The binder covers a mostly helical surface of ribosome-associated translation inhibitor RaiA, from Ignavibacteriota. Two helices of this target present a mixture of hydrophobic and charged side chains, which the 92-residue minibinder meets with its own helices 2 and 3.

Target sequence: MNIRITSRKFKAKESLKDFLRSEIKSLERFNDQIMDCNVVLSFTHLKDSIKTAEFIIKLPKHTITVSVSSDEFEKSVTLAIDKIVKQLVKVKTKKHNRKKVEPKGDVDED

Starting binder sequence: SMAEEMEEIRRRLEELRRSKLPELEILVGARRIMQDAILIAMEAGADGEIILRILDRQAEVAESYRSRKELLDAVEEIAETALSEVEKKMAQ

Computed backbone of the complex, before any changes:
């Protein structure tokens, strides 16, 4: 899996980048077909800091895009990873259920 | 072994409960414990729909907890739910 981390208009701490790489690598355990993981970190509002982590995860037939904002980058990353994990599992589960069920226009919404 | 991994999950949770870490580090640690428990359940062959329900509960807790105790109690419940699925598969 290729990992790319970009910080817009600031320099991310090495500890934050290490945290990101660890969390992103853990995604491979949920789905081994991830090709690319692009992360964009952004910082808005000098007074009321809004710290955003945007993820673009590419799989062979699917793209997962998640963006979470909070008062801490680590929190934003953490919550974004939760959403990505759910989507990774949903993609696997939906594929399996479609083969077994074959209903008219049925979508496996979790 | 899966039994050793399950006991490690419980040990890590107890260590986190006793820790004096800041709230952000508690949140990160708690979620890693839950995710590792969920991964063990997936490796054991737990049903995907059950795993998705556990992940929904994880997301709800992470967004709504009001105290360290509330967070860690919910994490324990979620982790033990996932480990219960492992035990069911090991008994088959």
């Amino acid at each position: 899996m290729n990992i790319r981390i970009t910080s817009r208009k600031f320099k991310a701490k090495e500890s934050l980048k290490d945290f990101l790489r660890s969390e992103i690598k853990s995604l491979e355990r949920f789905n081994d077909q991830i090709m690319d993981c692009n992360v964009v970190l952004s910082f808005t509002h000098l007074k009321d800091s809004i710290k955003t982590a945007e993820f673009i995860i590419k799989l062979p037939k699917h793209t997962i895009t998640v963006s979470v904002s909070s008062d801490e980058f680590e929190k934003s990353v953490t919550l974004a990873i939760d959403k990505i994990v759910k989507q990774l599992v949903k993609v696997k589960t939906k594929k399996h259920n479609r083969k077994k069920v074959e209903p008219k226009g049925d979508v496996d919404e979790d | 072994s899966m039994a050793e991994e399950m006991e490690e999950i419980r040990r890590r949770l107890e260590e986190l409960r006793r820790s004096k870490l800041p709230e952000l580090e508690i949140l990160v640690g708690a979620r890693r414990i839950m995710q590792d428990a969920i991964l063990i359940a997936m490796e054991a062959g737990a049903d995907g729909e059950i795993i998705l329900r556990i992940l929904d509960r994880q997301a709800e807790v992470a967004e709504s907890y009001r105290s360290r105790k509330e967070l860690l109690d919910a994490v324990e419940e979620i982790a033990e739910t996932a480990l219960s699925e492992v035990e069911k598969k090991m008994a088959q």

All structures and effects on binding described here come from computer prediction, not from laboratory measurement. Each variant is compared with the parent, meaning the best design so far, and mutations are always in the binder.

## Variant 1

What does L24→H/E49→Q do?

Result: It is predicted to weaken binding. On helix 2, L24 rests against target E74 and K75, whereas histidine finds no lasting partner. Position 49 loses only a glancing contact with target T93, so the lost leucine packing is the likelier cause.

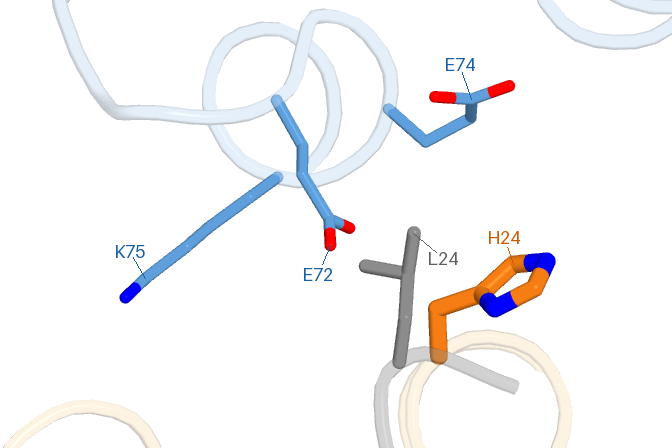
L24→H beside target E72, E74 and K75, with the old side chain gray, the new one orange and target residues blue. Here and below, any dashes link polar atoms that lie close in one sampled model; a bond that most other predictions lack is treated as absent in the text.

## Variant 2

How does D36→Y/G48→Y fare?

Result: The pair is predicted to impair binding. Y48 on helix 3 reaches target V89, K92 and T93, but Y36 on helix 2 gives up the salt bridge to target R29. The added packing may not repay the lost charge pair.

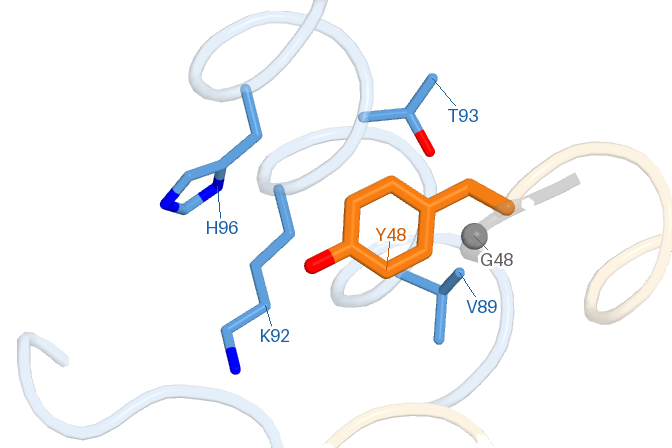
G48→Y with target V89, K92, T93 and H96.

## Variant 3

What follows from I38→M/M42→V, both on helix 2?

Result: Binding is predicted to weaken sharply. M38 gains packing against target F30, but the short V42 loses hold of target F30 and V89. Binder L55 and Q58 also lose contacts, suggesting a disturbance that spreads to helix 3.

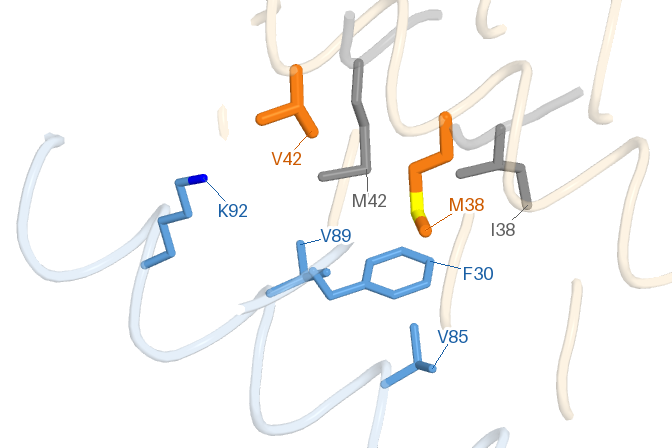
M42→V and I38→M near target F30, V85, V89 and K92.

## Variant 4

What happens with R31→S/D36→E?

Result: This variant is predicted to improve binding and becomes the parent. On helix 2, R31 lies against target T78 and forms a salt bridge with target D82, while serine simply hydrogen-bonds to that aspartate. E36 keeps the bridge to target R29. Binder L27 now meets target K75, and binder E63 pairs with target K83, so the smaller serine may let the helices settle differently.

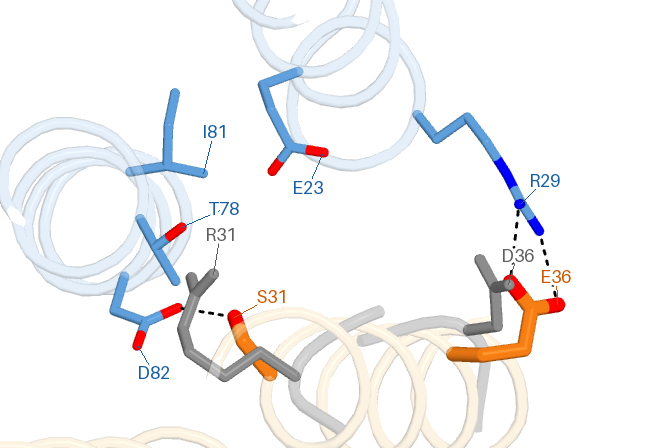
R31→S and D36→E with target E23, R29, T78, I81 and D82.

## Variant 5

How does Q35→D/A91→K compare with the parent?

Result: It is predicted to impair binding severely. Q35 on helix 2 hydrogen-bonds to target D82. Aspartate still touches target F30 but places a negative charge beside that acid, probably causing repulsion. Position 91, on helix 4, has no stable target contact before or after.

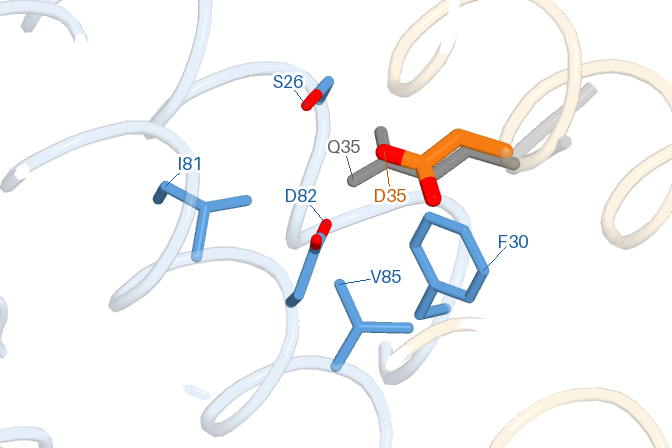
Q35→D among target S26, F30, I81, D82 and V85.

## Variant 6

What is the effect of E36→D/M42→L?

Result: The mutations are predicted to strengthen binding, and both carry forward. The restored D36 still pairs with target R29, and leucine, like methionine, sits against target F30 and V89, perhaps fitting better because it is less flexible. Binder Q35 also shifts its hydrogen bonding from target D82 to target S26 and R29, and gains packing against target V85.

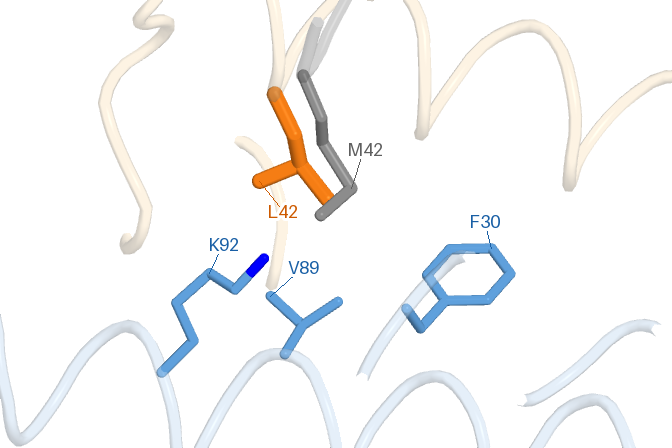
M42→L with target F30, V89 and K92.

## Variant 7

What does L39→V/L42→A do on helix 2?

Result: It is predicted to weaken binding greatly. V39 retains contact with target R29 and F30, but A42 no longer reaches target F30 or V89. As with valine earlier, a short side chain at 42 appears to leave this hydrophobic patch uncovered.

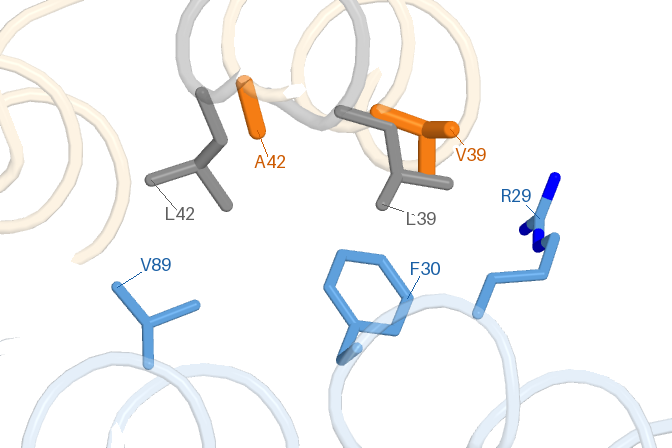
L39→V and L42→A facing target R29, F30 and V89.

## Variant 8

Does Q35→H/I51→M change anything?

Result: Predicted binding is about the same, and the parent stays. Histidine trades hydrogen bonds with target S26 and R29 for bonding to target D82, while nestling among target F30, I81 and V85. On helix 3, M51 only grazes target V89, where isoleucine packs. Gains and losses may cancel.

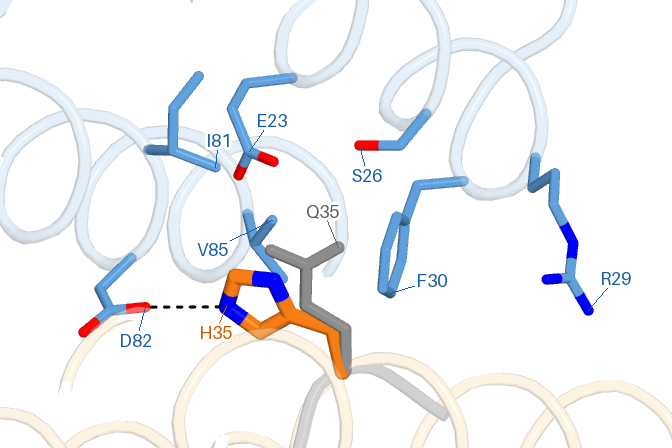
Q35→H amid target S26, R29, F30, I81, D82 and V85.

## Variant 9

What comes of Q35→T/D56→Q?

Result: Together they are predicted to impair binding heavily. Threonine touches target F30 but lacks glutamine's hydrogen bonds to target S26 and R29, probably for want of reach. On helix 3, Q56 reduces a salt bridge with target K86 to a hydrogen bond. Either loss could matter.

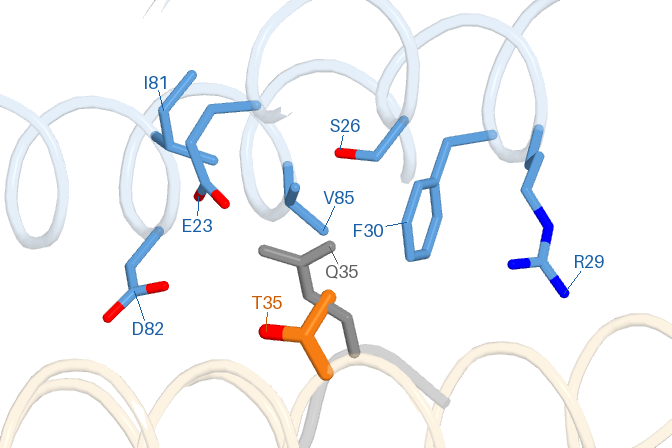
Q35→T with target S26, R29, F30, D82 and V85.

## Variant 10

And Q35→Y/E49→I?

Result: This combination is predicted to weaken binding. Tyrosine lies against target F30, I81 and V85 and hydrogen-bonds to target D82 instead of S26 and R29. Binder S31 loses its own bond to that aspartate, possibly displaced by the large ring. I49 merely brushes target T93.

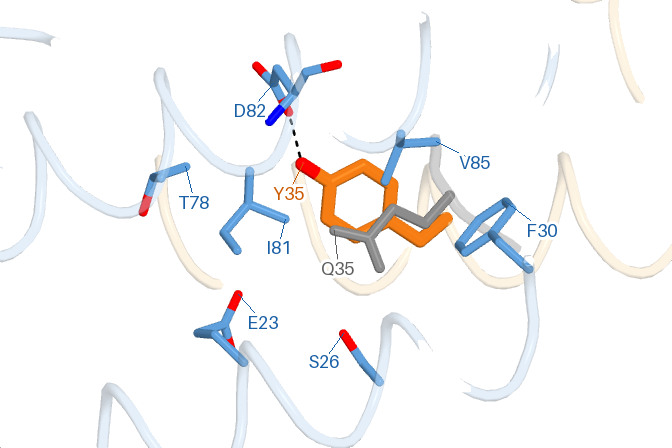
Q35→Y near target S26, F30, I81, D82 and V85.

## Variant 11

How does the binder respond to L27→A/D56→P?

Result: Binding is predicted to weaken greatly. A27 on helix 2 loses leucine's packing against target K75, and P56 loses the salt bridge to target K86. Proline, which lacks a backbone amide hydrogen, may also distort helix 3.

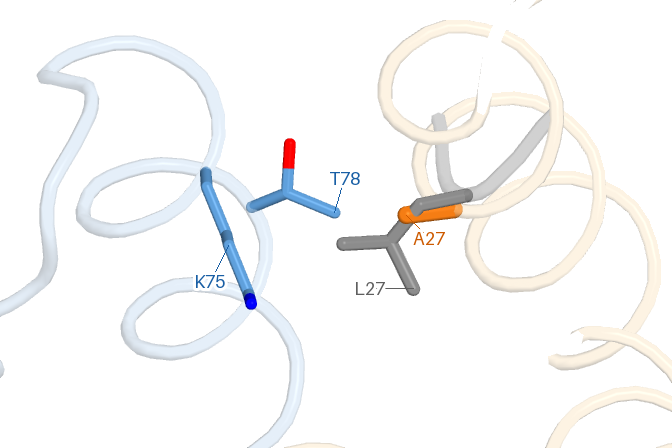
L27→A beside target K75 and T78.

## Variant 12

What happens with D36→P/I51→M?

Result: The variant is predicted to impair binding severely. P36 drops the salt bridge to target R29, although binder E5 picks one up, and M51 again only skims target V89. Binder Q35 comes away from target F30 and V85. Since I51→M also appears in the neutral variant 8, proline within helix 2 is the likelier cause.

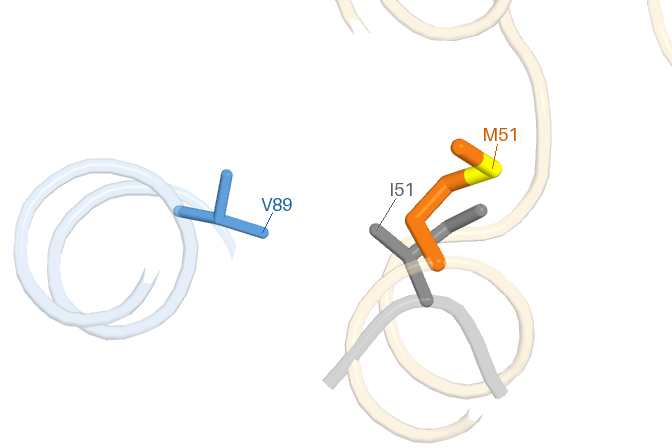
I51→M beside target V89.

## Variant 13

What is the effect of S31→Y/R32→E?

Result: It is predicted to weaken binding sharply. Tyrosine replaces serine's hydrogen bond with packing against target T78, L79 and D82. Next along helix 2, E32 turns a salt bridge with target E23 into a meeting of like charges. Bulk and repulsion may both contribute.

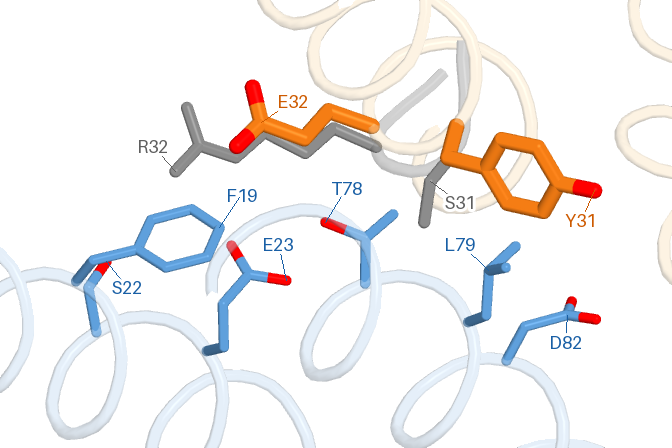
S31→Y and R32→E with target F19, S22, E23, T78, L79 and D82.

## Variant 14

How does L52→H/L55→W fare on helix 3?

Result: The pair is predicted to impair binding. Both leucines touch target V89, and neither replacement does: H52 keeps target K90, while W55 lies against target V85 and K86. Losing cover over the valine is a plausible cost, as are the hydrogen bonds that binder Q35 gives up.

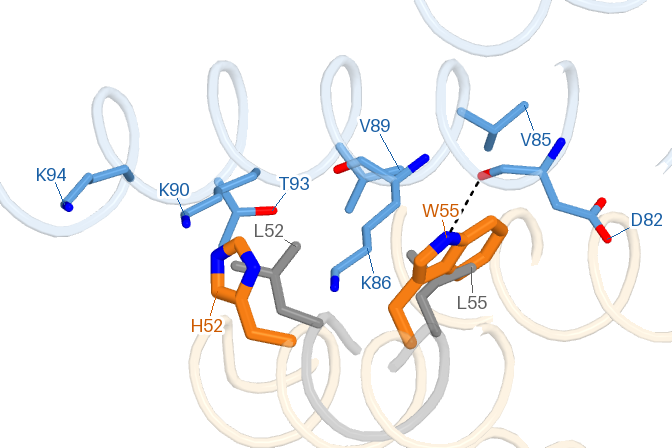
L55→W and L52→H along target V85, K86, V89 and K90.

## Variant 15

What follows from L52→F/Q58→R?

Result: These mutations are predicted to weaken binding greatly. F52 keeps target V89 and K90 and adds T93, while R58 on helix 3 turns a faint contact with target D82 into a salt bridge. Those gains do not explain the outcome, though binder Q35 and I38 lose some packing.

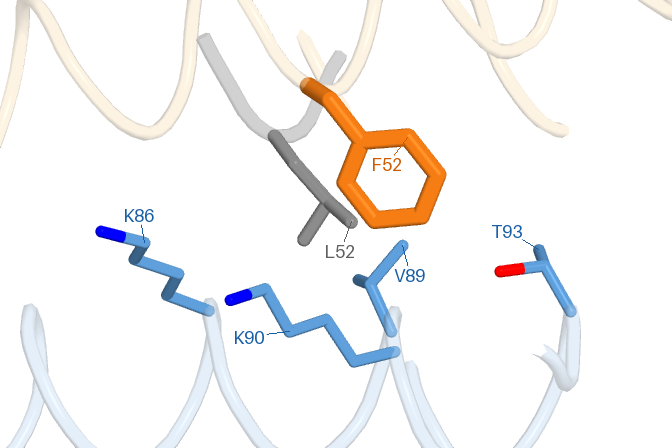
L52→F with target K86, V89, K90 and T93.

## Variant 16

What does A59→I/I78→L do?

Result: It is predicted to strengthen binding and becomes the parent. On helix 3, A59 has no lasting target contact, whereas isoleucine reaches target D82, K83 and K86, probably using the nonpolar portions of those charged residues. Position 78 on helix 4 stays off the interface, so I59 is the likelier contributor, although it is not tested alone.

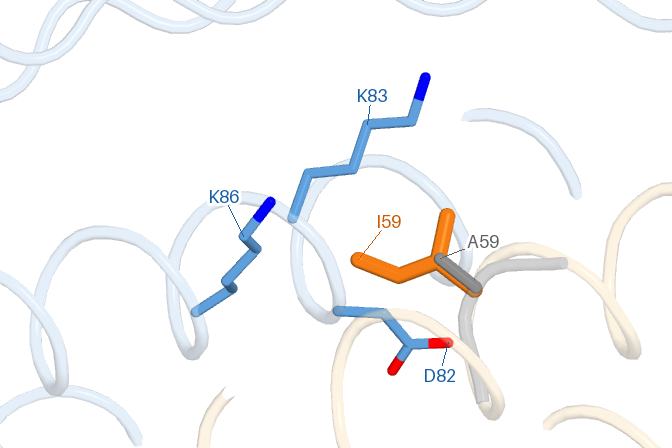
A59→I with target D82, K83 and K86.

## Variant 17

How does S31→R/L42→D compare with the parent?

Result: It is predicted to impair binding. R31 forms salt bridges with target E23 and D82, and binder D42 pairs with target K92. However, leucine's packing against target F30 and V89 disappears, along with the hydrogen bonds of binder Q35. The new charge pairs apparently cannot compensate.

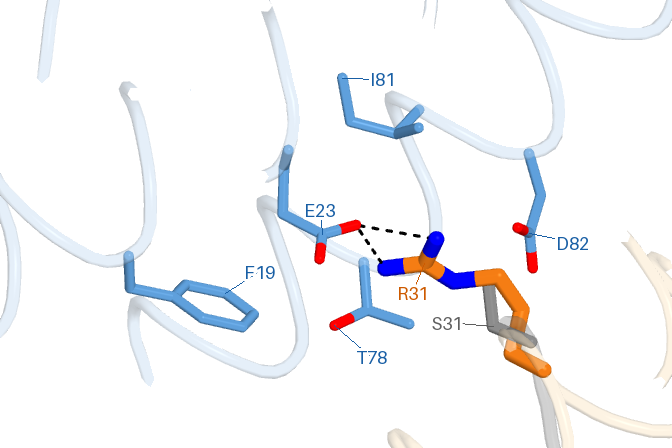
S31→R among target F19, E23, T78, I81 and D82.

## Variant 18

What comes of L39→H/A62→L?

Result: Predicted binding is essentially unchanged, and the parent is kept. H39 lies against target R29 and F30 as leucine does, and L62 on helix 3 firms up a light contact with target L79. Binder Q35 swaps its bonds to target S26 and R29 for bonding to target D82, with no evident net benefit.

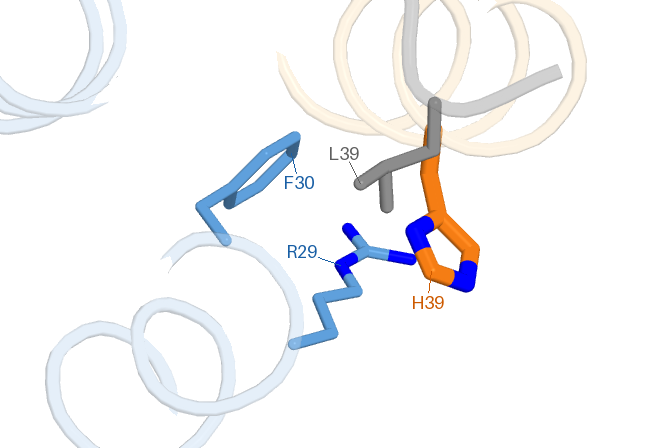
L39→H beside target R29 and F30.

## Variant 19

What happens with V28→I/I59→W?

Result: Binding is predicted to stay about level, so neither mutation is retained. Position 28 on helix 2 touches target F19 either way. W59 keeps target D82 and K83, leaves K86 and hydrogen-bonds to the backbone of target L79. Binder E63 loses its salt bridge to target K83, which may offset that gain.

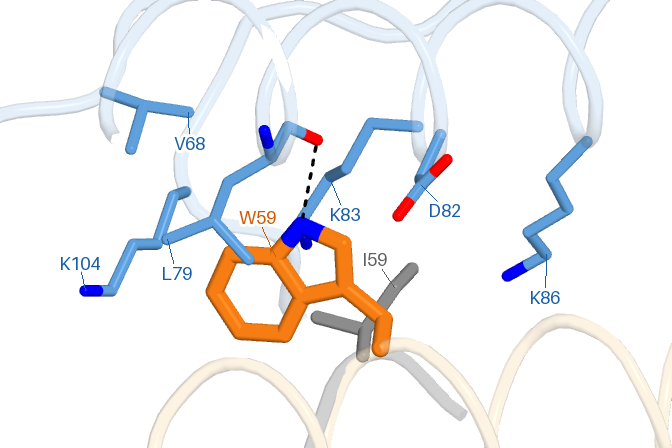
I59→W with target L79, D82, K83 and K86.

## Which design comes out on top?

Variant 16 does, and it is predicted to bind far better than the start. It carries R31→S/M42→L/A59→I/I78→L, and its interface is modelled with confidence.

Final binder sequence: SMAEEMEEIRRRLEELRRSKLPELEILVGASRIMQDAILIALEAGADGEIILRILDRQIEVAESYRSRKELLDAVEELAETALSEVEKKMAQ

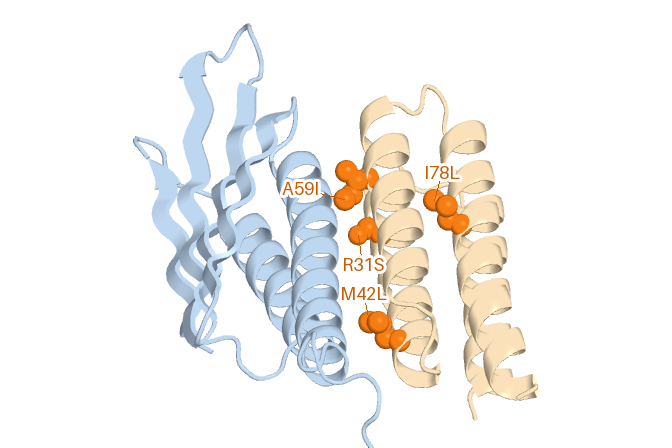
The whole final complex, with the target pale blue, the binder pale orange and side chains that differ from the start as orange spheres.

## What does this target want from a binder?

Because the mutations come in pairs, lessons about single positions are inferences. The predictions favor hydrophobic cover over target F30 and V89, supplied by binder L39, L42, L52 and L55. Position 42 appears to need a nonpolar side chain with reach, such as leucine or methionine, while 39 also tolerates histidine. Binder L24, L27 and V28 extend the packing to target E74, K75 and F19, and a substantial hydrophobic residue at 59 covers target D82 and K83.

Among polar positions, the predictions favor a small hydrogen-bonding serine at 31, facing target D82, and glutamine at 35, where histidine is also tolerated. They also favor complementary charges: binder R32 opposite target E23, and binder D36, D56 and E63 opposite target R29, K86 and K83, respectively.

The changes to avoid are those seen in variants with weaker predicted binding: acids beside target E23 or D82, proline in the contacting helices, short or charged residues at 42, threonine or tyrosine at 35, and rings in place of the leucines at 24, 52 and 55. An added salt bridge does not ensure better predicted binding, particularly when existing packing is lost along with it.